Side-chain swaps in a minibinder against the thioesterase THEM4

Target, acyl-coenzyme A thioesterase THEM4 from Desulfuromonadales: MNFEKDRGCFVCGPDNAQGMHADFTLDEQQQAAYCEMELGPSYQGWQGVVHGGITSTLLDEAGIYACRTQGETFVTAELNVRFRKPVPVGKKVRVSAQVKTRRRSIYKVVSQLTIEDEIYAEAEARVMCLDSSRSQ

Starting minibinder: SHRKRYYAILKNDEEADELERHVREILRYLVEGGGEDVEELKKAVRELIKFLKSLGGKNKRIAEELEEALEKGDFTRIMSIIFQLIGIYIDYLW

Folding the sequences together gives this model.
Amino acid sequence: MNFEKDRGCFVCGPDNAQGMHADFTLDEQQQAAYCEMELGPSYQGWQGVVHGGITSTLLDEAGIYACRTQGETFVTAELNVRFRKPVPVGKKVRVSAQVKTRRRSIYKVVSQLTIEDEIYAEAEARVMCLDSSRSQ
Amino acid sequence: SHRKRYYAILKNDEEADELERHVREILRYLVEGGGEDVEELKKAVRELIKFLKSLGGKNKRIAEELEEALEKGDFTRIMSIIFQLIGIYIDYLW
């Protein structure tokens, strides 16, 4: 098990100077993960609003980290995002995800972006675990 | 907005398990191996083709498309087919 391959990741990598540097916390008991961060104006789409692609990227990454409570290597096969409200730049957002079910190597994961506990966007993903089965 | 034009038919858990094994192996190769051993990747693809042909029916069309892509060295098309097979597998599970 080794997350050091992520060091250059656009979303979470500490060594990517161009990256977002999202710092996820894992909760193994709930098979969940979250991060909190402020999305500055460099992430805007239209004036004052975070680009929907940035929101989607965070929702996807949160789902991967939730899956990392269960294994090491994952590929998102499907991501369905619902945008509820425009996400303002400059606010502290919370992005969280939780594994809901697993069938064989496919995990169903839900994620959401909230500001002060109000949902602004949410997603459902199907994520395939690629680990060798010897550690199961 | 069209539905997928064609998909493999999985009849039981044994066939689904075998499809999963083939797809996972190919994906691991592409994700972790970085393409360094192309001949091993090609071998894994050929085993998947053989498996799909053995299932018969609509699976033969998918096998033929994969075989044509492999003959042309069209790895982008191979990847596209692998993701379609993941979708079929997910649909079988739910």

The site is a stretch of target strands and adjoining loops. It combines basic residues (Arg103, Arg104, Arg126), hydrophobic ones (Ile106, Met128, Leu130) and polar Ser105. The binder meets it with helix 1, helix 4 and its terminal Trp94. All structures and changes in binding described here come from computation, not experiment. Each step is compared with the parent sequence, the best design up to that point. Swaps are always in the binder, and residues numbered above 100 are always the target's.

Step 1. Swapping arginine 28 to lysine, phenylalanine 83 to leucine and tyrosine 89 to asparagine is expected to reduce affinity. In the parent sequence, binder Arg28 rests on Ser132, Phe83 grazes target Val75, and Tyr89 lies against Arg104 and Ile106. The variant cannot be placed reliably, but small, polar asparagine may cover Ile106 poorly.

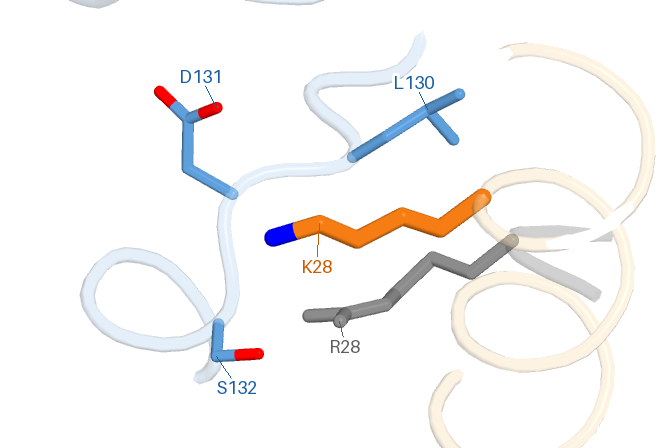
Arginine 28 to lysine near target Leu130, Asp131 and Ser132, with the old side chain gray, the new one orange and target residues blue. In every panel, a dashed line is a polar contact in that particular model; only those that persist from model to model count as bonds in the text.

Step 2. Aspartate 13 to glycine with glutamate 20 to methionine comes out behind in the prediction. Binder Asp13 forms a salt bridge with Arg104, and Glu20 hydrogen-bonds to Ser105 and its backbone. The new arrangement is uncertain, but neither replacement carries the carboxylate these bonds use.

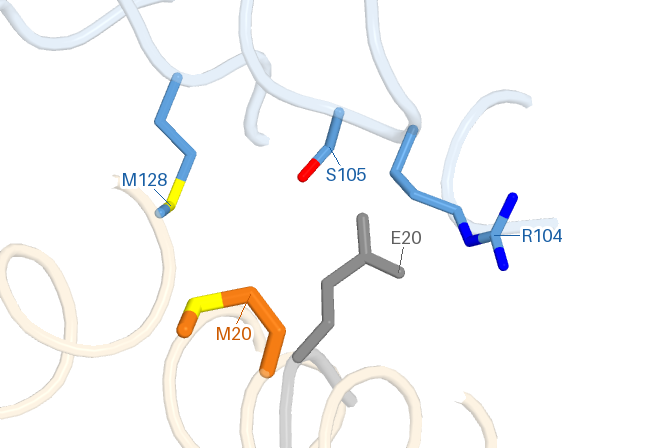
Glutamate 20 to methionine, with target Arg104, Ser105 and Met128.

Step 3. For glutamate 20 to arginine, arginine 24 to lysine and leucine 93 to glutamate, the predicted effect is negative. Besides Glu20, the swaps remove binder Arg24, which bonds to the backbone of Cys129 and Asp131, and Leu93, which contacts Arg103, Arg104 and Ile106. No dependable structure emerges. Repulsion between the new Arg20 and Arg104 is one possible cause.

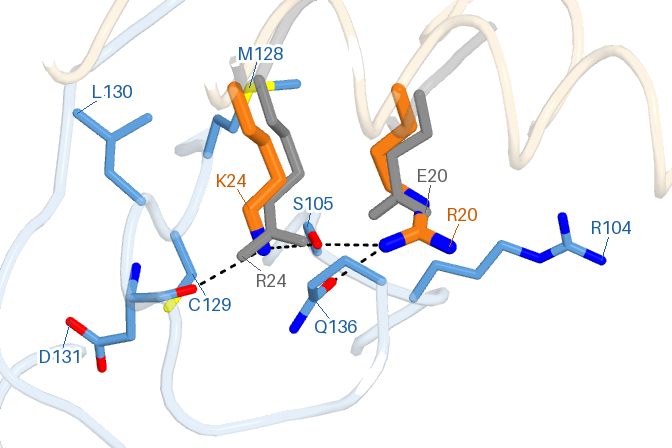
Arginine 24 to lysine and glutamate 20 to arginine, near target Arg104, Ser105 and Met128 to Asp131.

Step 4. Aspartate 13 to phenylalanine, aspartate 17 to arginine and leucine 93 to glutamine are together expected to hurt. Both aspartates pair with Arg104, and Leu93 lies against it. The variant's position is unresolved, but replacing two acids with a neutral ring and a cation probably suits that arginine badly.

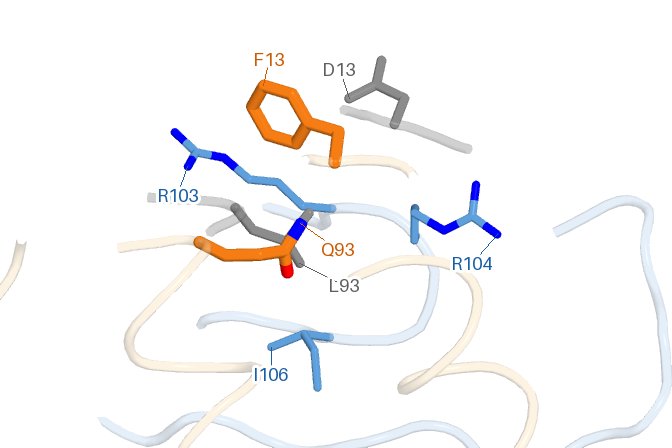
Leucine 93 to glutamine and aspartate 13 to phenylalanine, with target Arg103, Arg104 and Ile106.

Step 5. Arginine 28 to glycine with phenylalanine 83 to tyrosine leaves predicted affinity about level, and the parent sequence stays. Binder Gly28 gives up the packing on Ser132, while Tyr83 only brushes target Val75 and Thr76. New contacts elsewhere, including a salt bridge from binder Glu32 to target Lys5, may offset the loss.

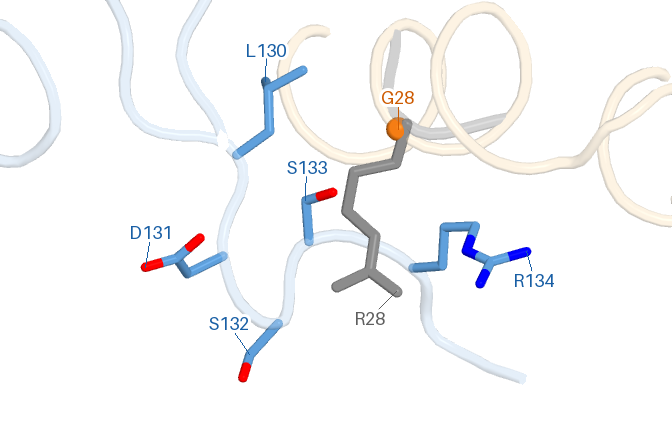
Arginine 28 to glycine, beside target residues Leu130 to Arg134.

Step 6. With isoleucine 90 to leucine and tyrosine 92 to phenylalanine, the predicted effect is neutral, and neither is kept. Binder Ile90 sits on Ile106 and Arg126, whereas Tyr92 hardly reaches Arg104. Both swaps preserve hydrophobic bulk, which may explain the tolerance, although the modelled placement is unreliable.

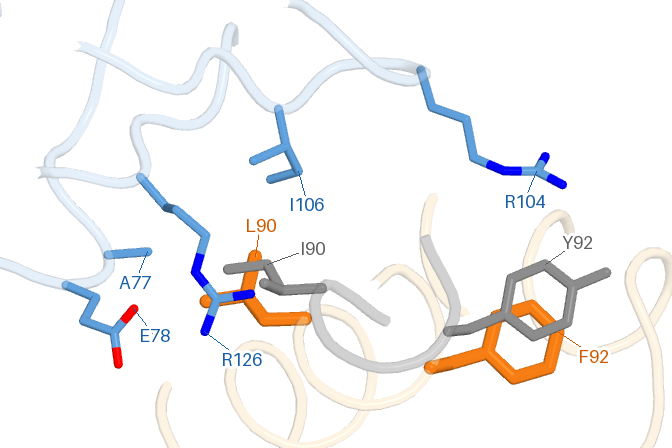
Isoleucine 90 to leucine and tyrosine 92 to phenylalanine, with target Arg104, Ile106 and Arg126.

Step 7. Glutamate 20 to aspartate with aspartate 37 to glutamate is expected to enhance affinity, and both enter the parent sequence. The shorter Asp20 still hydrogen-bonds to Ser105 but loses the backbone bond. Binder Arg24 trades its bond to Cys129 for packing on Leu130, and position 37 has no lasting target contact. These shifts do not clearly explain the gain.

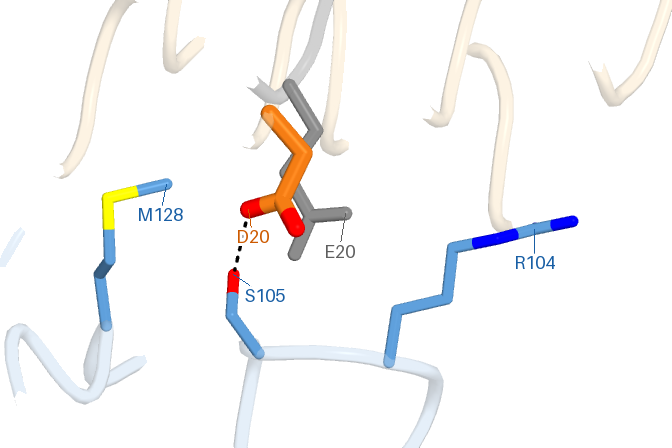
Glutamate 20 to aspartate, with target Arg104, Ser105 and Met128.

Step 8. Arginine 24 to threonine, arginine 28 to lysine and glutamate 32 to histidine come out behind in the prediction. Binder Arg24 spans Met128 and Leu130 to bond with the Asp131 backbone, Arg28 skims the same loop, and Glu32 hydrogen-bonds to target Thr73. The new contacts cannot be assigned, but threonine is probably too short to stand in for Arg24.

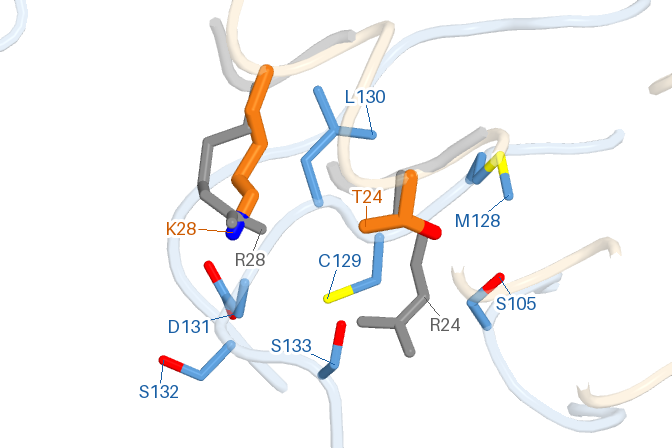
Arginine 24 to threonine and arginine 28 to lysine, along target residues Met128 to Ser133.

Step 9. Glutamate 32 to leucine with glutamate 40 to arginine is expected to make little difference, so the parent sequence stands. Binder Leu32 replaces a hydrogen bond to target Thr73 with nonpolar contact, and threonine can offer either. Position 40 stays clear of the target.

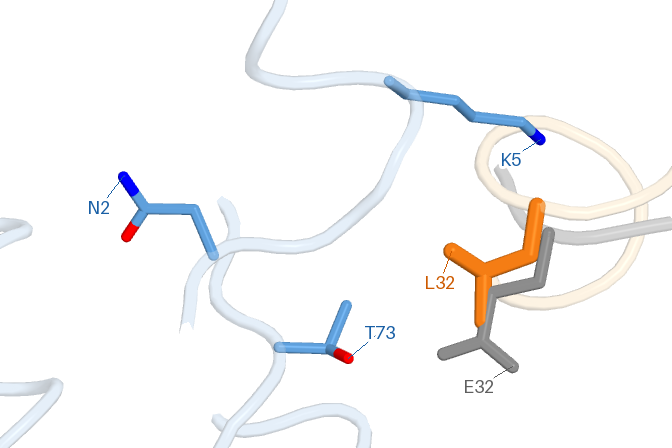
Glutamate 32 to leucine, near target Asn2, Lys5 and Thr73.

Step 10. Swapping aspartate 17 to arginine and isoleucine 90 to aspartate is expected to reduce affinity sharply. The model finds no trustworthy placement. Either swap could be responsible: one turns a salt-bridge partner of Arg104 into a like charge, and the other puts a charge where isoleucine covers Ile106.

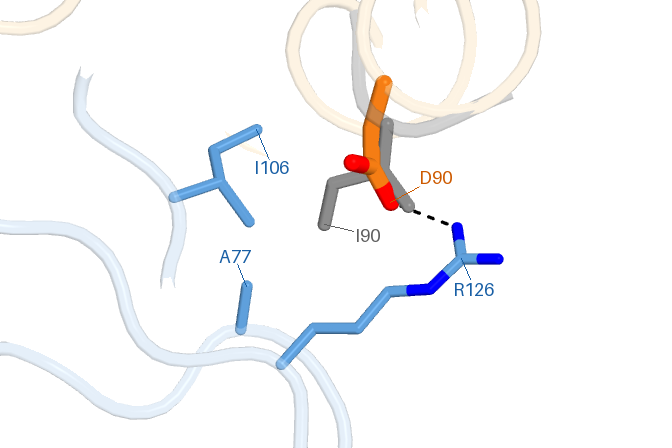
Isoleucine 90 to aspartate, with target Ala77, Ile106 and Arg126.

Step 11. Glutamate 15 to glutamine, glutamate 32 to leucine and glycine 87 to arginine come out ahead in the prediction, and all are carried forward. Binder Arg87 forms a salt bridge with target Glu78, where glycine had no side chain to offer. Leu32 again rests on target Thr73, and Gln15 makes no stable contact. Since Leu32 appeared in the neutral step 9, the salt bridge is the likeliest contributor, though it is not tested alone.

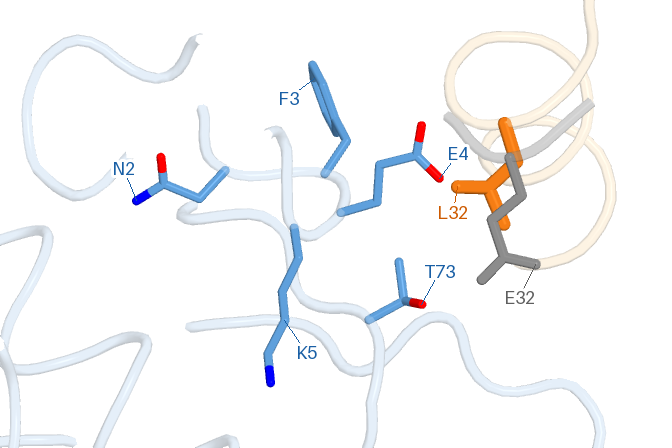
Glutamate 32 to leucine, with target Thr73 and residues Asn2 to Lys5.

Step 12. The predicted effect of arginine 28 to phenylalanine with tryptophan 94 to aspartate is negative. Binder Phe28 loses the hydrogen bond that Arg28 now makes to the Leu130 backbone. Asp94 gains a salt bridge with Arg126 but gives up the indole's packing on Arg103, Ile106 and Arg126. One added charge pair apparently cannot repay these losses.

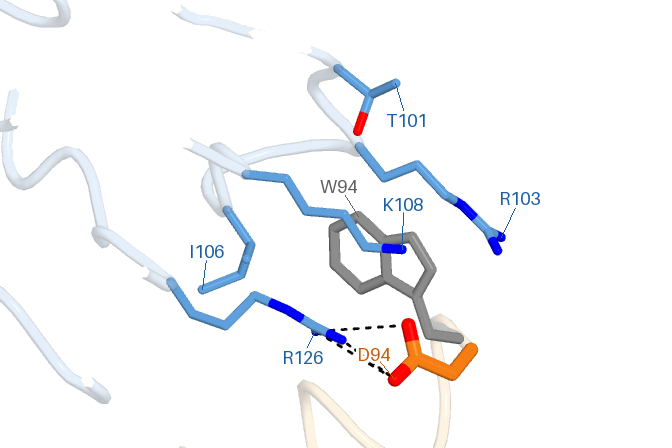
Tryptophan 94 to aspartate, among target Arg103, Ile106, Lys108 and Arg126.

Step 13. Aspartate 17 to serine with arginine 24 to leucine is expected to hurt considerably. Binder Ser17 scarcely reaches Arg104, and Asp13 loses its own salt bridge there too. Leu24 still lies on Met128 and Leu130 but cannot bond to the Asp131 backbone. The packing survives, which suggests that the polar links matter.

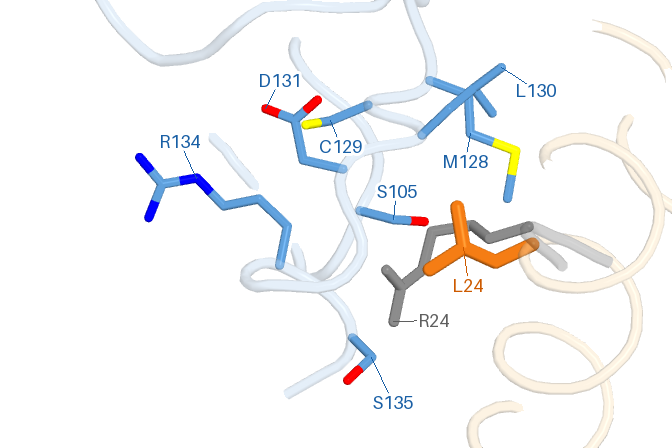
Arginine 24 to leucine, with target Met128, Leu130 and Asp131.

Step 14. Tyrosine 89 to leucine with leucine 93 to aspartate comes out far ahead in the prediction, and both join the parent sequence. Binder Leu89 keeps the tyrosine's contact with Ile106 but withdraws from Arg104 and Met128. Asp93 leaves Ile106, still lies against Arg103, and adds a third salt bridge to Arg104. Binder Ala16 and Asp20 also settle against Arg104, and Asp20 bonds to the Ser105 backbone. Removing the ring may let the acids close around the arginine. Glutamate at 93 was part of the setback in step 3, but with different companions, so charge alone cannot be credited.

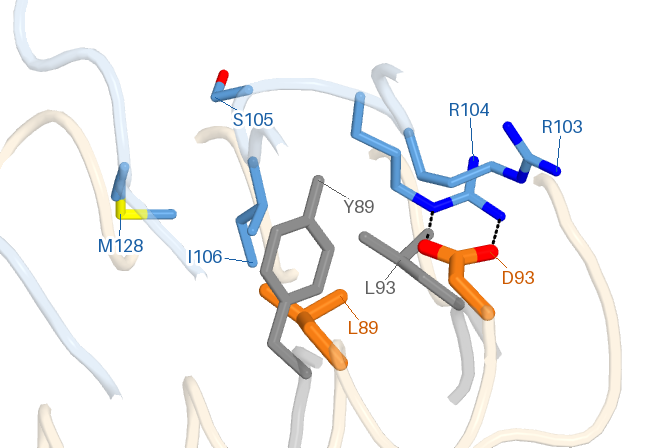
Tyrosine 89 to leucine and leucine 93 to aspartate, with target Arg103, Arg104, Ile106 and Met128.

Step 15. Histidine 22 to arginine, glutamate 36 to lysine and leucine 70 to valine are expected neither to help nor to hurt, and are dropped. None of these positions holds a target contact before or after, consistent with the flat result.

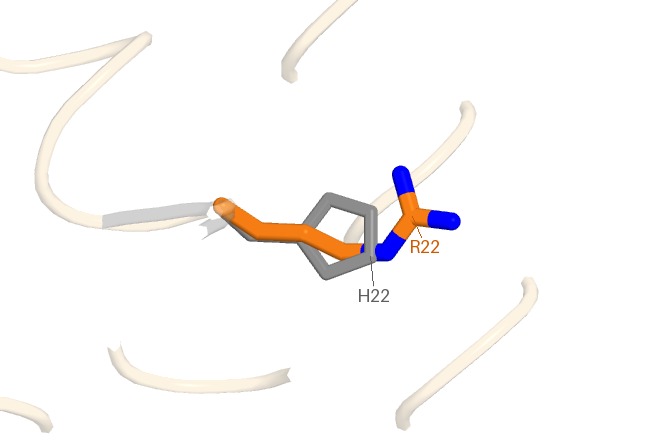
Histidine 22 to arginine, with no target residue near enough to draw.

Step 16. For alanine 16 to serine with phenylalanine 83 to isoleucine, the predicted effect is strongly negative. Binder Ser16 stays against Arg104 and adds a hydrogen bond. Phe83 by now packs on target Val75 and Ala77, and isoleucine reaches neither. Losing the ring is the more evident cause, though serine could also disturb the surroundings of Arg104.

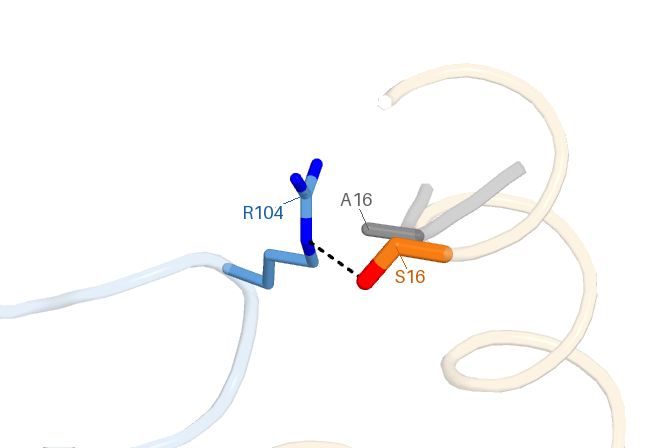
Alanine 16 to serine, beside target Arg104.

Step 17. Leucine 27 to methionine with valine 38 to alanine gives no appreciable change in predicted affinity, and the parent sequence is retained. Binder Met27 covers Leu130 as leucine does, suggesting that either hydrophobic chain serves. Position 38 lies outside the interface.

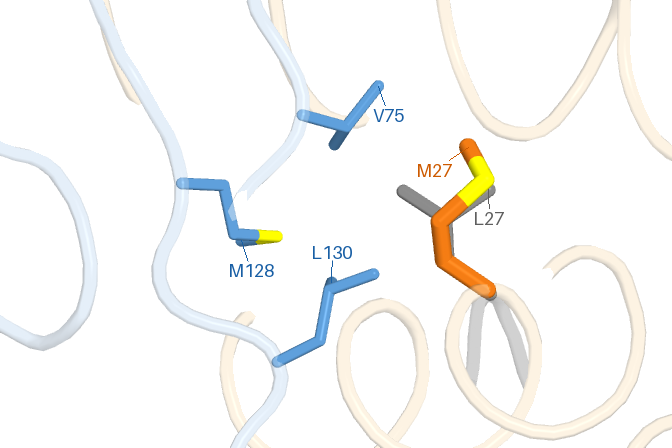
Leucine 27 to methionine, with target Val75, Met128 and Leu130.

Step 18. Aspartate 13 to glutamine, aspartate 20 to histidine and arginine 28 to asparagine fall far behind in the prediction. Binder Gln13 offers Arg104 only a hydrogen bond in place of a salt bridge. His20 bonds to Ser105 but no longer to its backbone, and Ala16 and Arg24 lose contacts as well. Asn28 preserves the bond to the Leu130 backbone, which points toward the two missing acids.

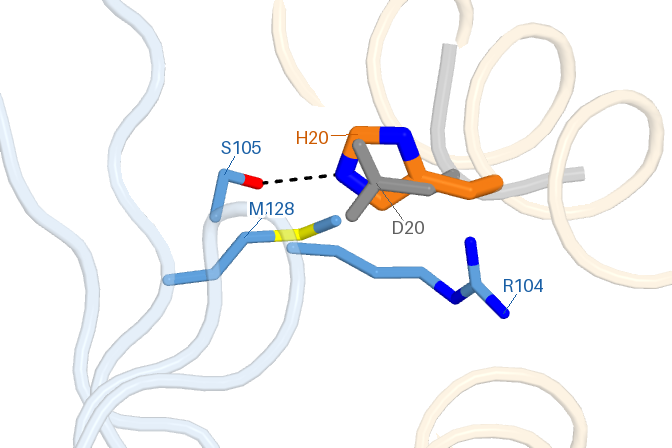
Aspartate 20 to histidine, with target Arg104, Ser105 and Met128.

Step 19. Arginine 24 to lysine with isoleucine 81 to threonine comes out about even in the prediction and is not adopted. Binder Lys24 retains the bonds to Ser105 and the Asp131 backbone and the packing on Leu130, so another long, basic side chain seems adequate. Position 81 has no persistent target contact.

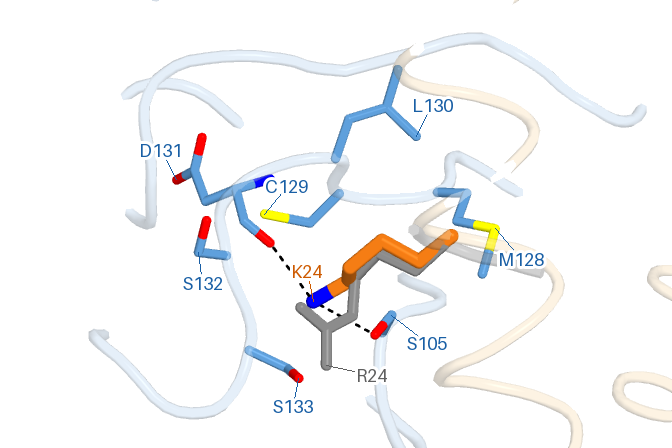
Arginine 24 to lysine, with target Ser105, Leu130 and Asp131.

The best design combines the swaps of steps 7, 11 and 14. It comes out far ahead of the starting sequence in the prediction, with a confidently modelled interface.

Final minibinder: SHRKRYYAILKNDEQADELDRHVREILRYLVLGGGEEVEELKKAVRELIKFLKSLGGKNKRIAEELEEALEKGDFTRIMSIIFQLIRILIDYDW

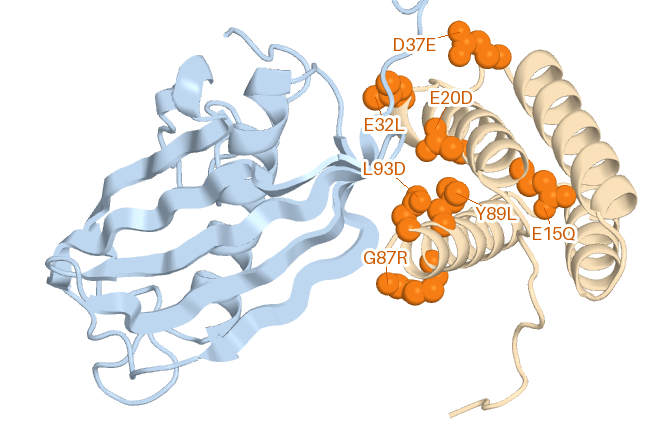
The whole final complex, with the target pale blue, the binder pale orange and side chains that differ from the start as orange spheres.

Against this target, the predictions favor acids around Arg104: aspartates at binder positions 13, 17 and 93 for salt bridges, and at 20 to bond with Ser105. They favor a long, basic residue at 24 to reach the Asp131 backbone, and probably arginine at 87 opposite target Glu78. Hydrophobic side chains carry the rest. Binder positions 23, 27, 31 and 86 cover Met128 and Leu130, Leu89 and Ile90 cover Ile106, Phe83 lies on target Val75 and Ala77, and Trp94 sits among the basic residues beside Ile106. On evidence from combined swaps, the predictions argue against neutralizing or reversing the helix 1 acids, placing a short or nonpolar residue at 24, charging position 90, and removing the rings at 83 and 94.